Target, the lipoprotein-releasing system ATP-binding protein LolD from Pseudomonadota: MSDAGLVLDLAGTTRQLGDAAAGFRLEVPAFRVARGECVALTGPSGCGKSTMLDLLGLVLRPDRADVFRLTFGEGETIDVAALWAGGQRDALAAVRAAHIGYVLQTGGLLPFLTARDNIMLSRALLGIADGDGLIEHLVAALRIGHLMTKKPQALSIGERQRVAIARALAHRPPLLLADEPTAALDPEQAVRVMEMMLALVRAMRLTAIIVSHDWDLVRSLGLREVKAVPLPAAEGAATRFAC

Starting minibinder: MTRKERAEELREIKDELLEELKDYADDEDFQEAVEEADELIELAEESDDVNVAQVKIYIELLILYFKKQKKKR

Backbone model:
Amino acid sequence: MSDAGLVLDLAGTTRQLGDAAAGFRLEVPAFRVARGECVALTGPSGCGKSTMLDLLGLVLRPDRADVFRLTFGEGETIDVAALWAGGQRDALAAVRAAHIGYVLQTGGLLPFLTARDNIMLSRALLGIADGDGLIEHLVAALRIGHLMTKKPQALSIGERQRVAIARALAHRPPLLLADEPTAALDPEQAVRVMEMMLALVRAMRLTAIIVSHDWDLVRSLGLREVKAVPLPAAEGAATRFAC
Amino acid sequence: MTRKERAEELREIKDELLEELKDYADDEDFQEAVEEADELIELAEESDDVNVAQVKIYIELLILYFKKQKKKR
């Protein structure tokens, strides 16, 4: 696959958590995701899905990374392995802020800000002016127009997640990472919110990695599934993610 | 990461937040947000379901708000 087709390219990436005798080891021998792909990471609780998302989100430093590249736009490639090796914490934070949208399981909205102010926060950081029509589109697609002046404590959990999705997309990130975005919702709301998020991902031609325990929902939505594979380990636990 | 190691890392991140924004220590909004960060760290200590990204991203948004948005007021 050409570099112009990939957003994520990891090879030989590993992370040990805790000591070898009692801890957990994550192995990512190859993980390649093309522009526009939407991938679900699946597996049982405690299998390393969140650790994998932490690596992909530039939050967790790998112990080893033969290849760890993010490619956005016309072949602009960010060598994440080199940034970690060089201790470039500010550069990593800038990549997260500009190129990655996060949907957190807990919502993660700032409690003292309205829904509108939460949604607009990343645009303010990046100096992105209004007028491109994206906010209006997000508000309509997520059906949150009546919520925009409310603070998070006045929102249901499903409403908070829809606002969180708008926040994650408001700065037009090429990569969306969603950590159990519907786990706290009843089944009917979970389907609706997931469908709204995926419709936006597809309409905006984004690349998305979604962590989910709900395999029936993942399959019903046609997502490419990457399952956690437990590895033989003399001590502790180990998991592989590869695609 | 063990739950203890993860919680320890998250407390270090929170401590960096508190030092960086120490001028806002008496601000009621800041205090409320720090309480939520503490609750998330406690959940990370009790469960494997709260990861570093959930807390770190929340803290980064707090820093953004106070350094750029609230300072302008």
């Amino acid at each position: 696959m050409s570099d112009a087709g990939l957003v994520l390219d990891l090879a030989g990436t590993t992370r040990q958590l805790g000591d070898a005798a009692a801890g957990f080891r994550l192995e990512v021998p190859a993980f390649r995701v093309a522009r526009g792909e939407c991938v679900a990471l699946t597996g049982p609780s405690g299998c390393g899905k969140s650790t994998m998302l932490d690596l992909l989100g530039l939050v967790l430093r790998p112990d080893r990374a033969d290849v760890f590249r993010l490619t956005f736009g016309e072949g602009e490639t960010i060598d994440v392995a080199a940034l970690w090796a060089g201790g470039q914490r500010d550069a990593l934070a800038a990549v997260r802020a500009a190129h990655i949208g996060y949907v957190l399981q807990t919502g993660g909205l700032l409690p003292f800000l309205t829904a509108r102010d939460n949604i607009m926060l990343s645009r303010a950081l990046l100096g992105i002016a209004d007028g491109d029509g994206l906010i209006e589109h997000l508000v309509a697609a997520l059906r949150i127009g009546h919520l925009m002046t409310k603070k998070p404590q006045a929102l249901s959990i499903g409403e908070r997640q829809r606002v969180a999705i708008a926040r994650a997309l408001a700065h037009r990130p090429p990569l969306l990472l969603a950590d159990e975005p519907t786990a706290a919702l009843d089944p009917e709301q979970a389907v609706r919110v997931m469908e709204m998020m995926l419709a936006l991902v597809r309409a905006m031609r984004l690349t998305a990695i979604i962590v989910s325990h709900d395999w029936d929902l993942v399959r019903s939505l046609g997502l490419r599934e990457v399952k956690a594979v437990p590895l033989p380990a003399a001590e502790g636990a180990a998991t592989r993610f590869a695609c | 990461m063990t739950r203890k190691e993860r919680a320890e890392e998250l407390r270090e991140i929170k401590d960096e937040l508190l030092e960086e924004l120490k001028d806002y220590a008496d601000d009621e909004d800041f205090q409320e947000a720090v309480e939520e960060a503490d609750e998330l760290i406690e959940l990370a200590e009790e469960s494997d379901d709260v990861n570093v990204a959930q807390v770190k991203i929340y803290i980064e948004l707090l820093i953004l708000y106070f350094k750029k948005q609230k300072k302008k007021r």

The site on LolD includes a nonpolar loop around Leu110, Pro111 and Phe112, the helical residues Leu121 and Leu125, and a patch around Val59 and Tyr102 with Asp54, Asp179 and Arg96 nearby. The binder meets it mainly through helix 3, helped by helix 2. Every structure and outcome here is computed, not measured.

## Mutant 1: E16Q, F66A

Binder Glu16 forms a salt bridge with target Arg89, and binder Phe66 rests against target Phe112. The mutant ranks lower than the starting design. Neither replacement keeps a steady contact, so either loss could be responsible.

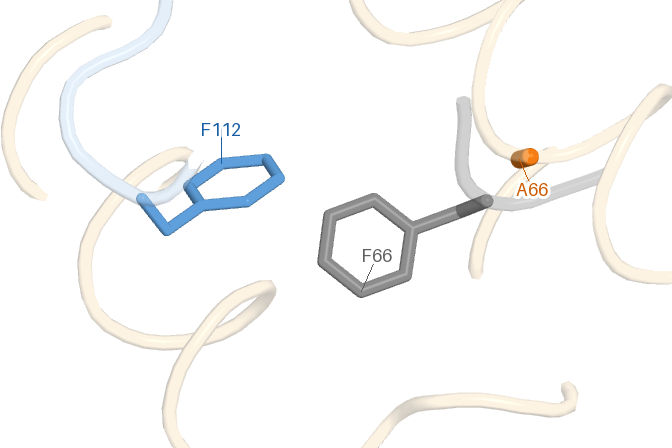
F66A beside target Phe112, with the old side chain gray, the new one orange and target residues blue. These views use one predicted model apiece and draw its polar contacts as dashes; the discussion ignores those that don't recur across predictions.

## Mutant 2: E16V, F66L

The same salt bridge and aromatic contact are edited, now to branched nonpolar residues. Again the result ranks lower. Binder Val16 has no stable partner and Leu66 only grazes target Phe112, suggesting that hydrophobicity alone cannot replace the original pair.

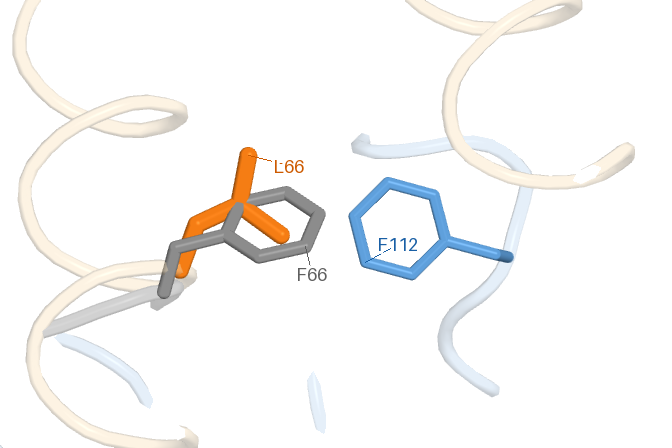
F66L beside target Phe112.

## Mutant 3: L61V

Binder Leu61 lies against target Leu121 and Arg167. Shortening it leaves the ranking about unchanged. Valine still reaches target Leu121 and trades Arg167 for Leu110, which probably preserves enough nonpolar packing.

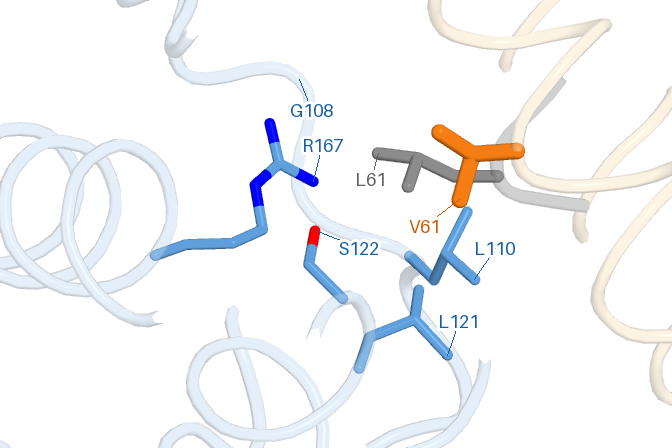
L61V near target Leu110, Leu121 and Arg167.

## Mutant 4: A53D

Binder Ala53 touches target Val59 and Tyr102, and its backbone hydrogen-bonds to target Asp54. This mutant ranks lower. The aspartate gives up those interactions and sits against target Asp54, where like charges probably repel.

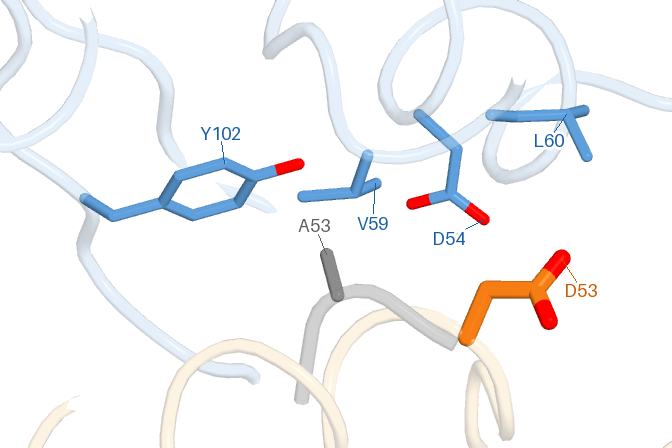
A53D near target Asp54, Val59 and Tyr102.

## Mutant 5: E36A, Y65D

Binder Glu36 leans on target Pro111, while binder Tyr65 covers target Phe112, Leu113 and Leu121. The pair ranks far lower, and no reliable binding arrangement is predicted. Placing a charge on that nonpolar surface is a plausible cause, though E36A may contribute.

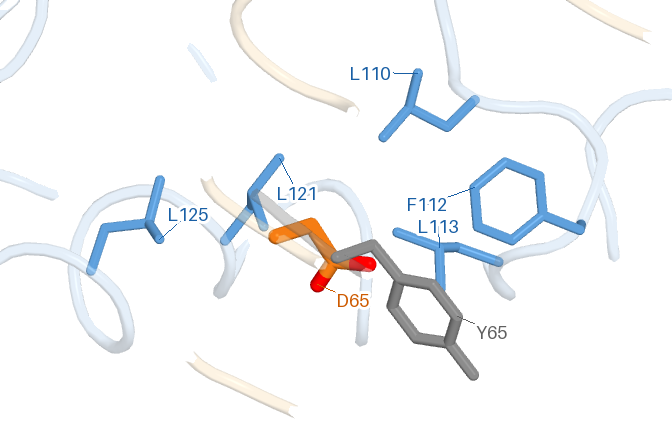
Y65D near target Phe112, Leu113 and Leu121.

## Mutant 6: L64R

Binder Leu64 contacts target Leu125. With arginine there, the design ranks higher and becomes the current lead. Arg64 touches the same leucine, so the contacts do not explain the gain; its long chain may maintain the packing while its charged tip faces water.

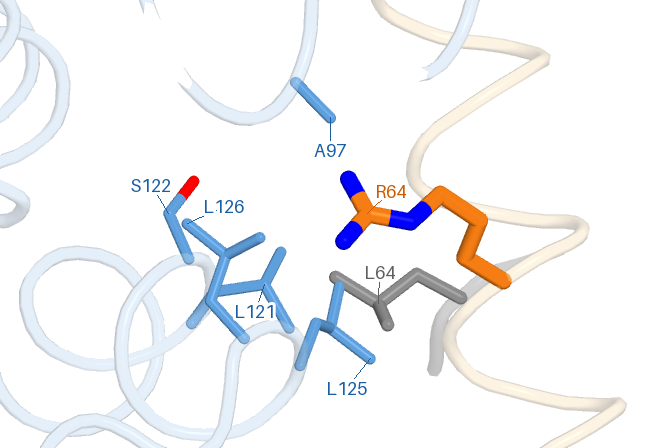
L64R near target Ala97 and Leu125.

## Mutant 7: I57A, L61Y

Binder Ile57 sits on target Tyr102, and binder Leu61 on target Leu121. Together the edits rank far lower than the current lead. Both contacts persist, and Tyr61 also meets target Arg167. Alanine may leave a cavity or tyrosine may crowd the interface, but the effects cannot be separated.

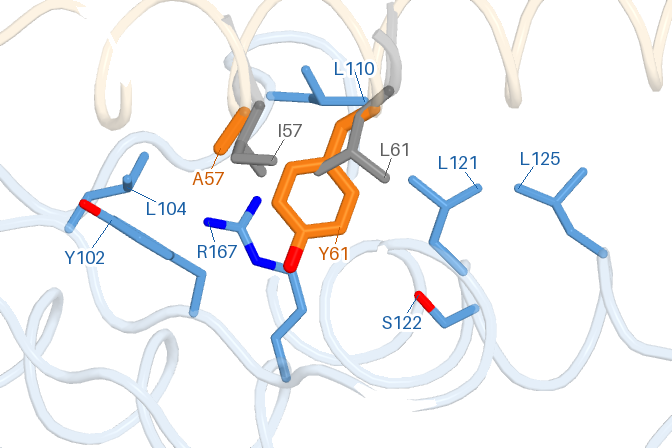
I57A and L61Y near target Tyr102, Leu121 and Arg167.

## Mutant 8: I57L

Binder Ile57, against target Tyr102, becomes its isomer. The ranking holds about level. Leucine keeps that contact and adds target Val59, while binder Val52 loses it, so a similar nonpolar volume seems to serve equally well.

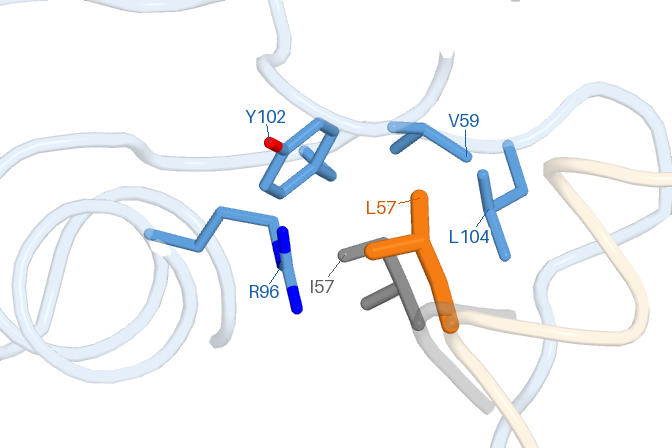
I57L near target Val59 and Tyr102.

## Mutant 9: Q54A

Binder Gln54 rests on target Leu104. Trimming it makes little difference to the ranking. Alanine touches both Leu104 and Tyr102 of the target, which suggests that the glutamine amide is dispensable.

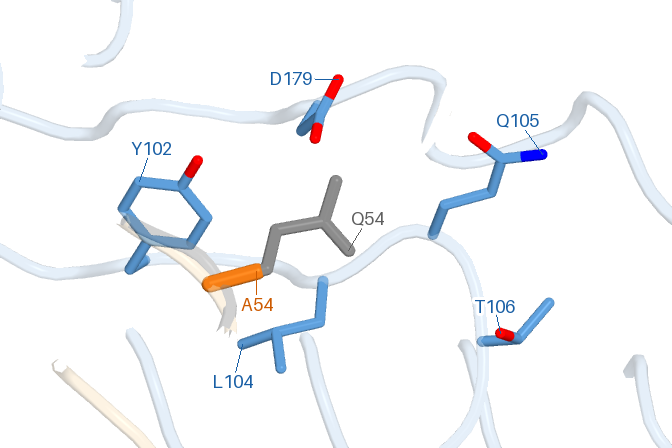
Q54A near target Tyr102 and Leu104.

## Mutant 10: N51R, F66M

Binder Asn51, in the loop before helix 3, touches target Ser50 and hydrogen-bonds to target Asp54 and Asp179; binder Phe66 meets target Phe112. The mutant ranks lower. Arg51 forms salt bridges with both aspartates, but Met66 has no lasting contact. Losing the ring may outweigh the new charge pairs, or arginine may itself fit poorly.

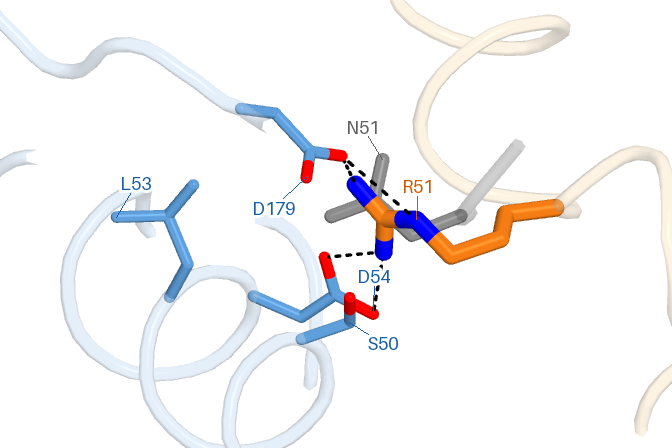
N51R near target Ser50, Asp54 and Asp179.

## Mutant 11: E32R, E60L

Binder Glu32 touches target Pro111 and hydrogen-bonds to target Gln153, while binder Glu60 pairs with target Arg96. Replacing both ranks lower. Arg32 loses the hydrogen bond and approaches the like charge of target Lys151, and Leu60 merely brushes target Val59 and Arg96. Poorer charge matching at either position could account for it.

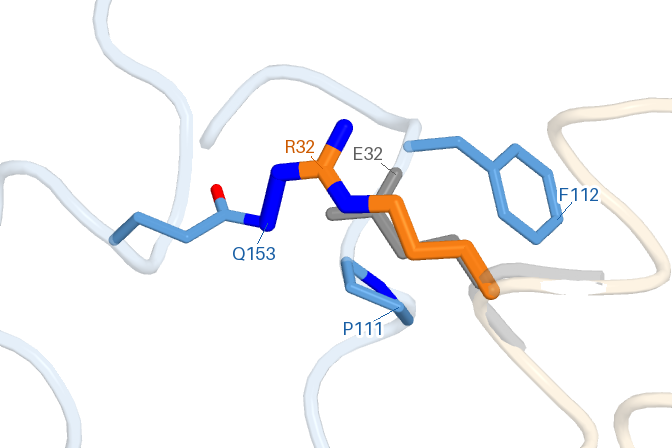
E32R near target Pro111 and Gln153.

## Mutant 12: E32I, N51H

Binder Glu32 contacts target Pro111 and Gln153, and binder Asn51 contacts target Ser50, Asp54 and Asp179. This combination ranks about even with the current lead. Ile32 stays on the proline, and His51 keeps the serine contact and the hydrogen bond to target Asp54. The lost bonds to Gln153 and Asp179 therefore appear expendable.

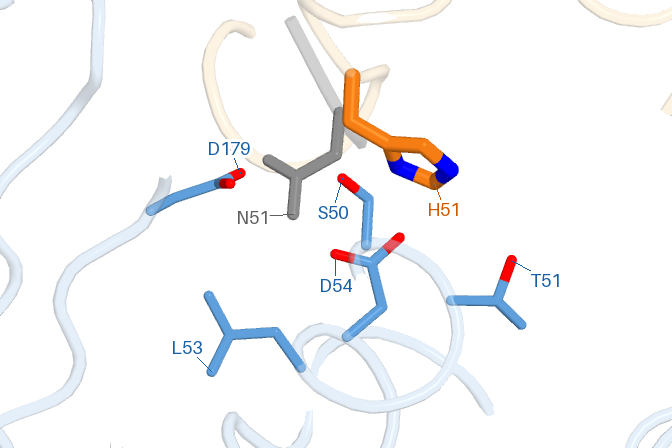
N51H near target Ser50, Asp54 and Asp179.

## Mutant 13: Y58M

Binder Tyr58 lies along target Gly108, Leu110 and Pro111. Methionine in its place ranks lower. It only skims target Leu110, probably because a narrow, flexible chain cannot cover the loop as a flat ring does.

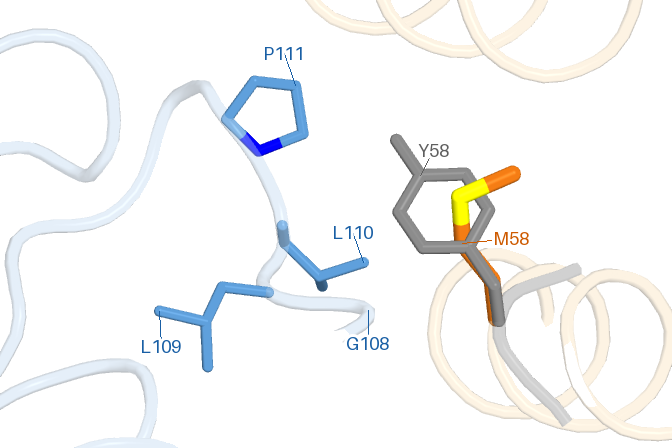
Y58M near target Gly108, Leu110 and Pro111.

## Mutant 14: Q54D, K68M

Binder Gln54 touches target Leu104, and binder Lys68 touches target Leu125. The ranking stays much the same. The binder's new Asp54 hydrogen-bonds to the backbone of target Gln105 but sits near negative Asp179, while Met68 adds target Ala124. Gains and costs may cancel.

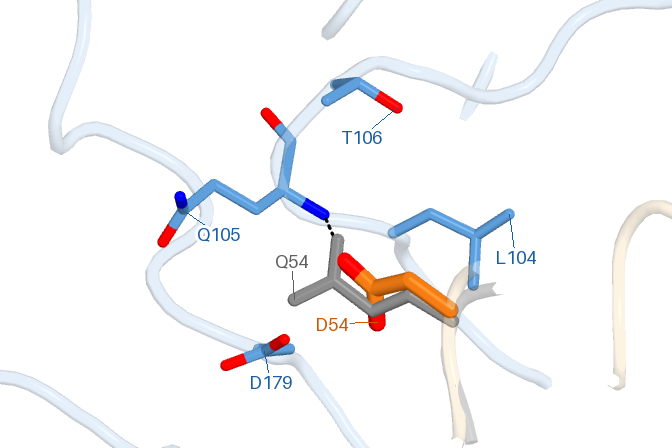
Q54D near target Leu104, Gln105 and Asp179.

## Mutant 15: V52M, A53M

Binder Val52 and Ala53, at the start of helix 3, both touch target Val59. The double methionine ranks higher and becomes the current lead, retaining L64R. Met53 spreads across target Leu53, Val59, Tyr102 and Leu104, Met52 lies against target Asp54, and both backbones hydrogen-bond to that aspartate. Fuller packing of this patch is the likely benefit, although neither edit is tested alone.

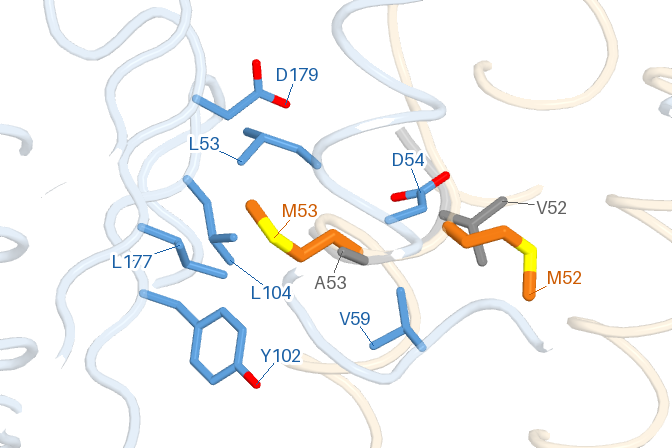
V52M and A53M near target Leu53, Asp54, Val59, Tyr102 and Leu104.

## Mutant 16: Y65N

Binder Tyr65 covers target Phe112, Leu113 and Leu121. This single edit ranks far lower. Asparagine still touches these residues, and target Leu110 too, but a small polar amide is probably a poor match for a broad nonpolar surface.

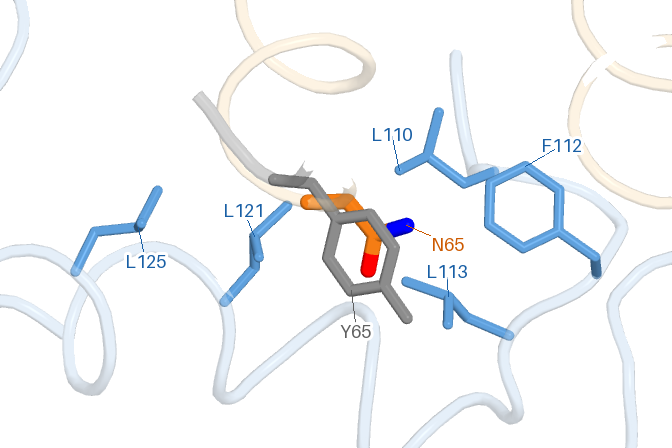
Y65N near target Leu110, Phe112, Leu113 and Leu121.

## Mutant 17: A33G, Q54D

Binder Ala33 in helix 2 contacts target Phe112; binder Gln54 touches target Leu104 and, in the current lead, hydrogen-bonds to target Asp179. The mutant ranks higher, and both edits are carried forward. Gly33 only grazes the target, while binder Asp54 bonds to the backbone of target Gln105 despite nearby Asp179. Binder Asp49 and Val50 newly engage target Gln105 and Thr106, respectively, so better seating of the binder loop may help. Q54D brings no gain in mutant 14, so credit could lie with A33G, the combination or the neighboring methionines.

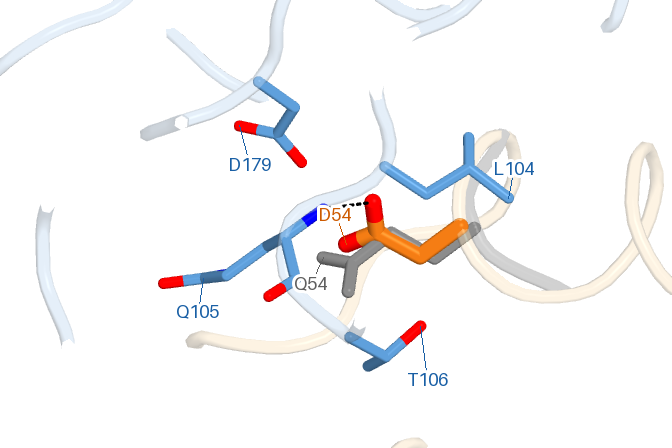
Q54D near target Gln105, Thr106 and Asp179.

## Mutant 18: L62F, Y65I

Binder Leu62 touches target Leu110 and Phe112, and binder Tyr65 spans those residues plus Leu113 and Leu121. The pair ranks lower. Phe62 loses target Leu110 and Ile65 loses target Leu113, suggesting that shape matters here even when both replacements are hydrophobic.

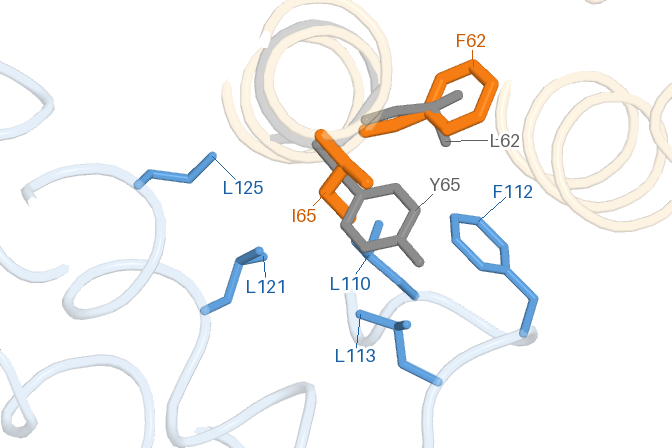
L62F and Y65I near target Leu110, Phe112 and Leu113.

## The resulting design and what LolD favors

The best design overall is mutant 17, carrying A33G, V52M, A53M, Q54D and L64R. It ranks far higher than the start, with a confidently predicted interface.

Final sequence: MTRKERAEELREIKDELLEELKDYADDEDFQEGVEEADELIELAEESDDVNMMDVKIYIELLIRYFKKQKKKR

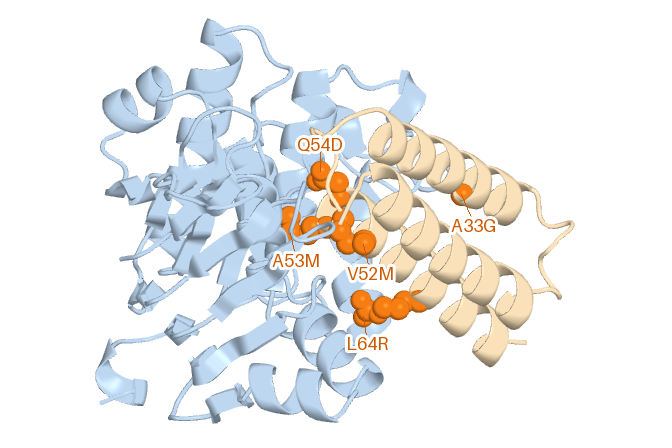
The whole final complex, with the target pale blue, the binder pale orange and the side chains that differ from the start as orange spheres.

The predictions favor a helix that lays aromatic rings on the target's Leu110 to Leu113 loop. Binder Tyr58 and Tyr65 have the clearest support. Phe66 probably belongs with them, though it is only ever edited alongside another position. Medium aliphatic side chains suit binder positions 57, 61 and 62, and methionines at 52 and 53 together suit the patch around target Val59 and Tyr102.

Around this core, the predictions favor arginine over leucine at binder position 64, a hydrogen-bond donor at 51 facing target Asp54, and, less certainly, glutamate at 60 facing target Arg96. Binder positions 32, 54 and 68 tolerate some variety. The changes to avoid are an acid at binder position 53, a small polar residue at 65, loss of the ring at 58, and shrinking 57 while enlarging 61.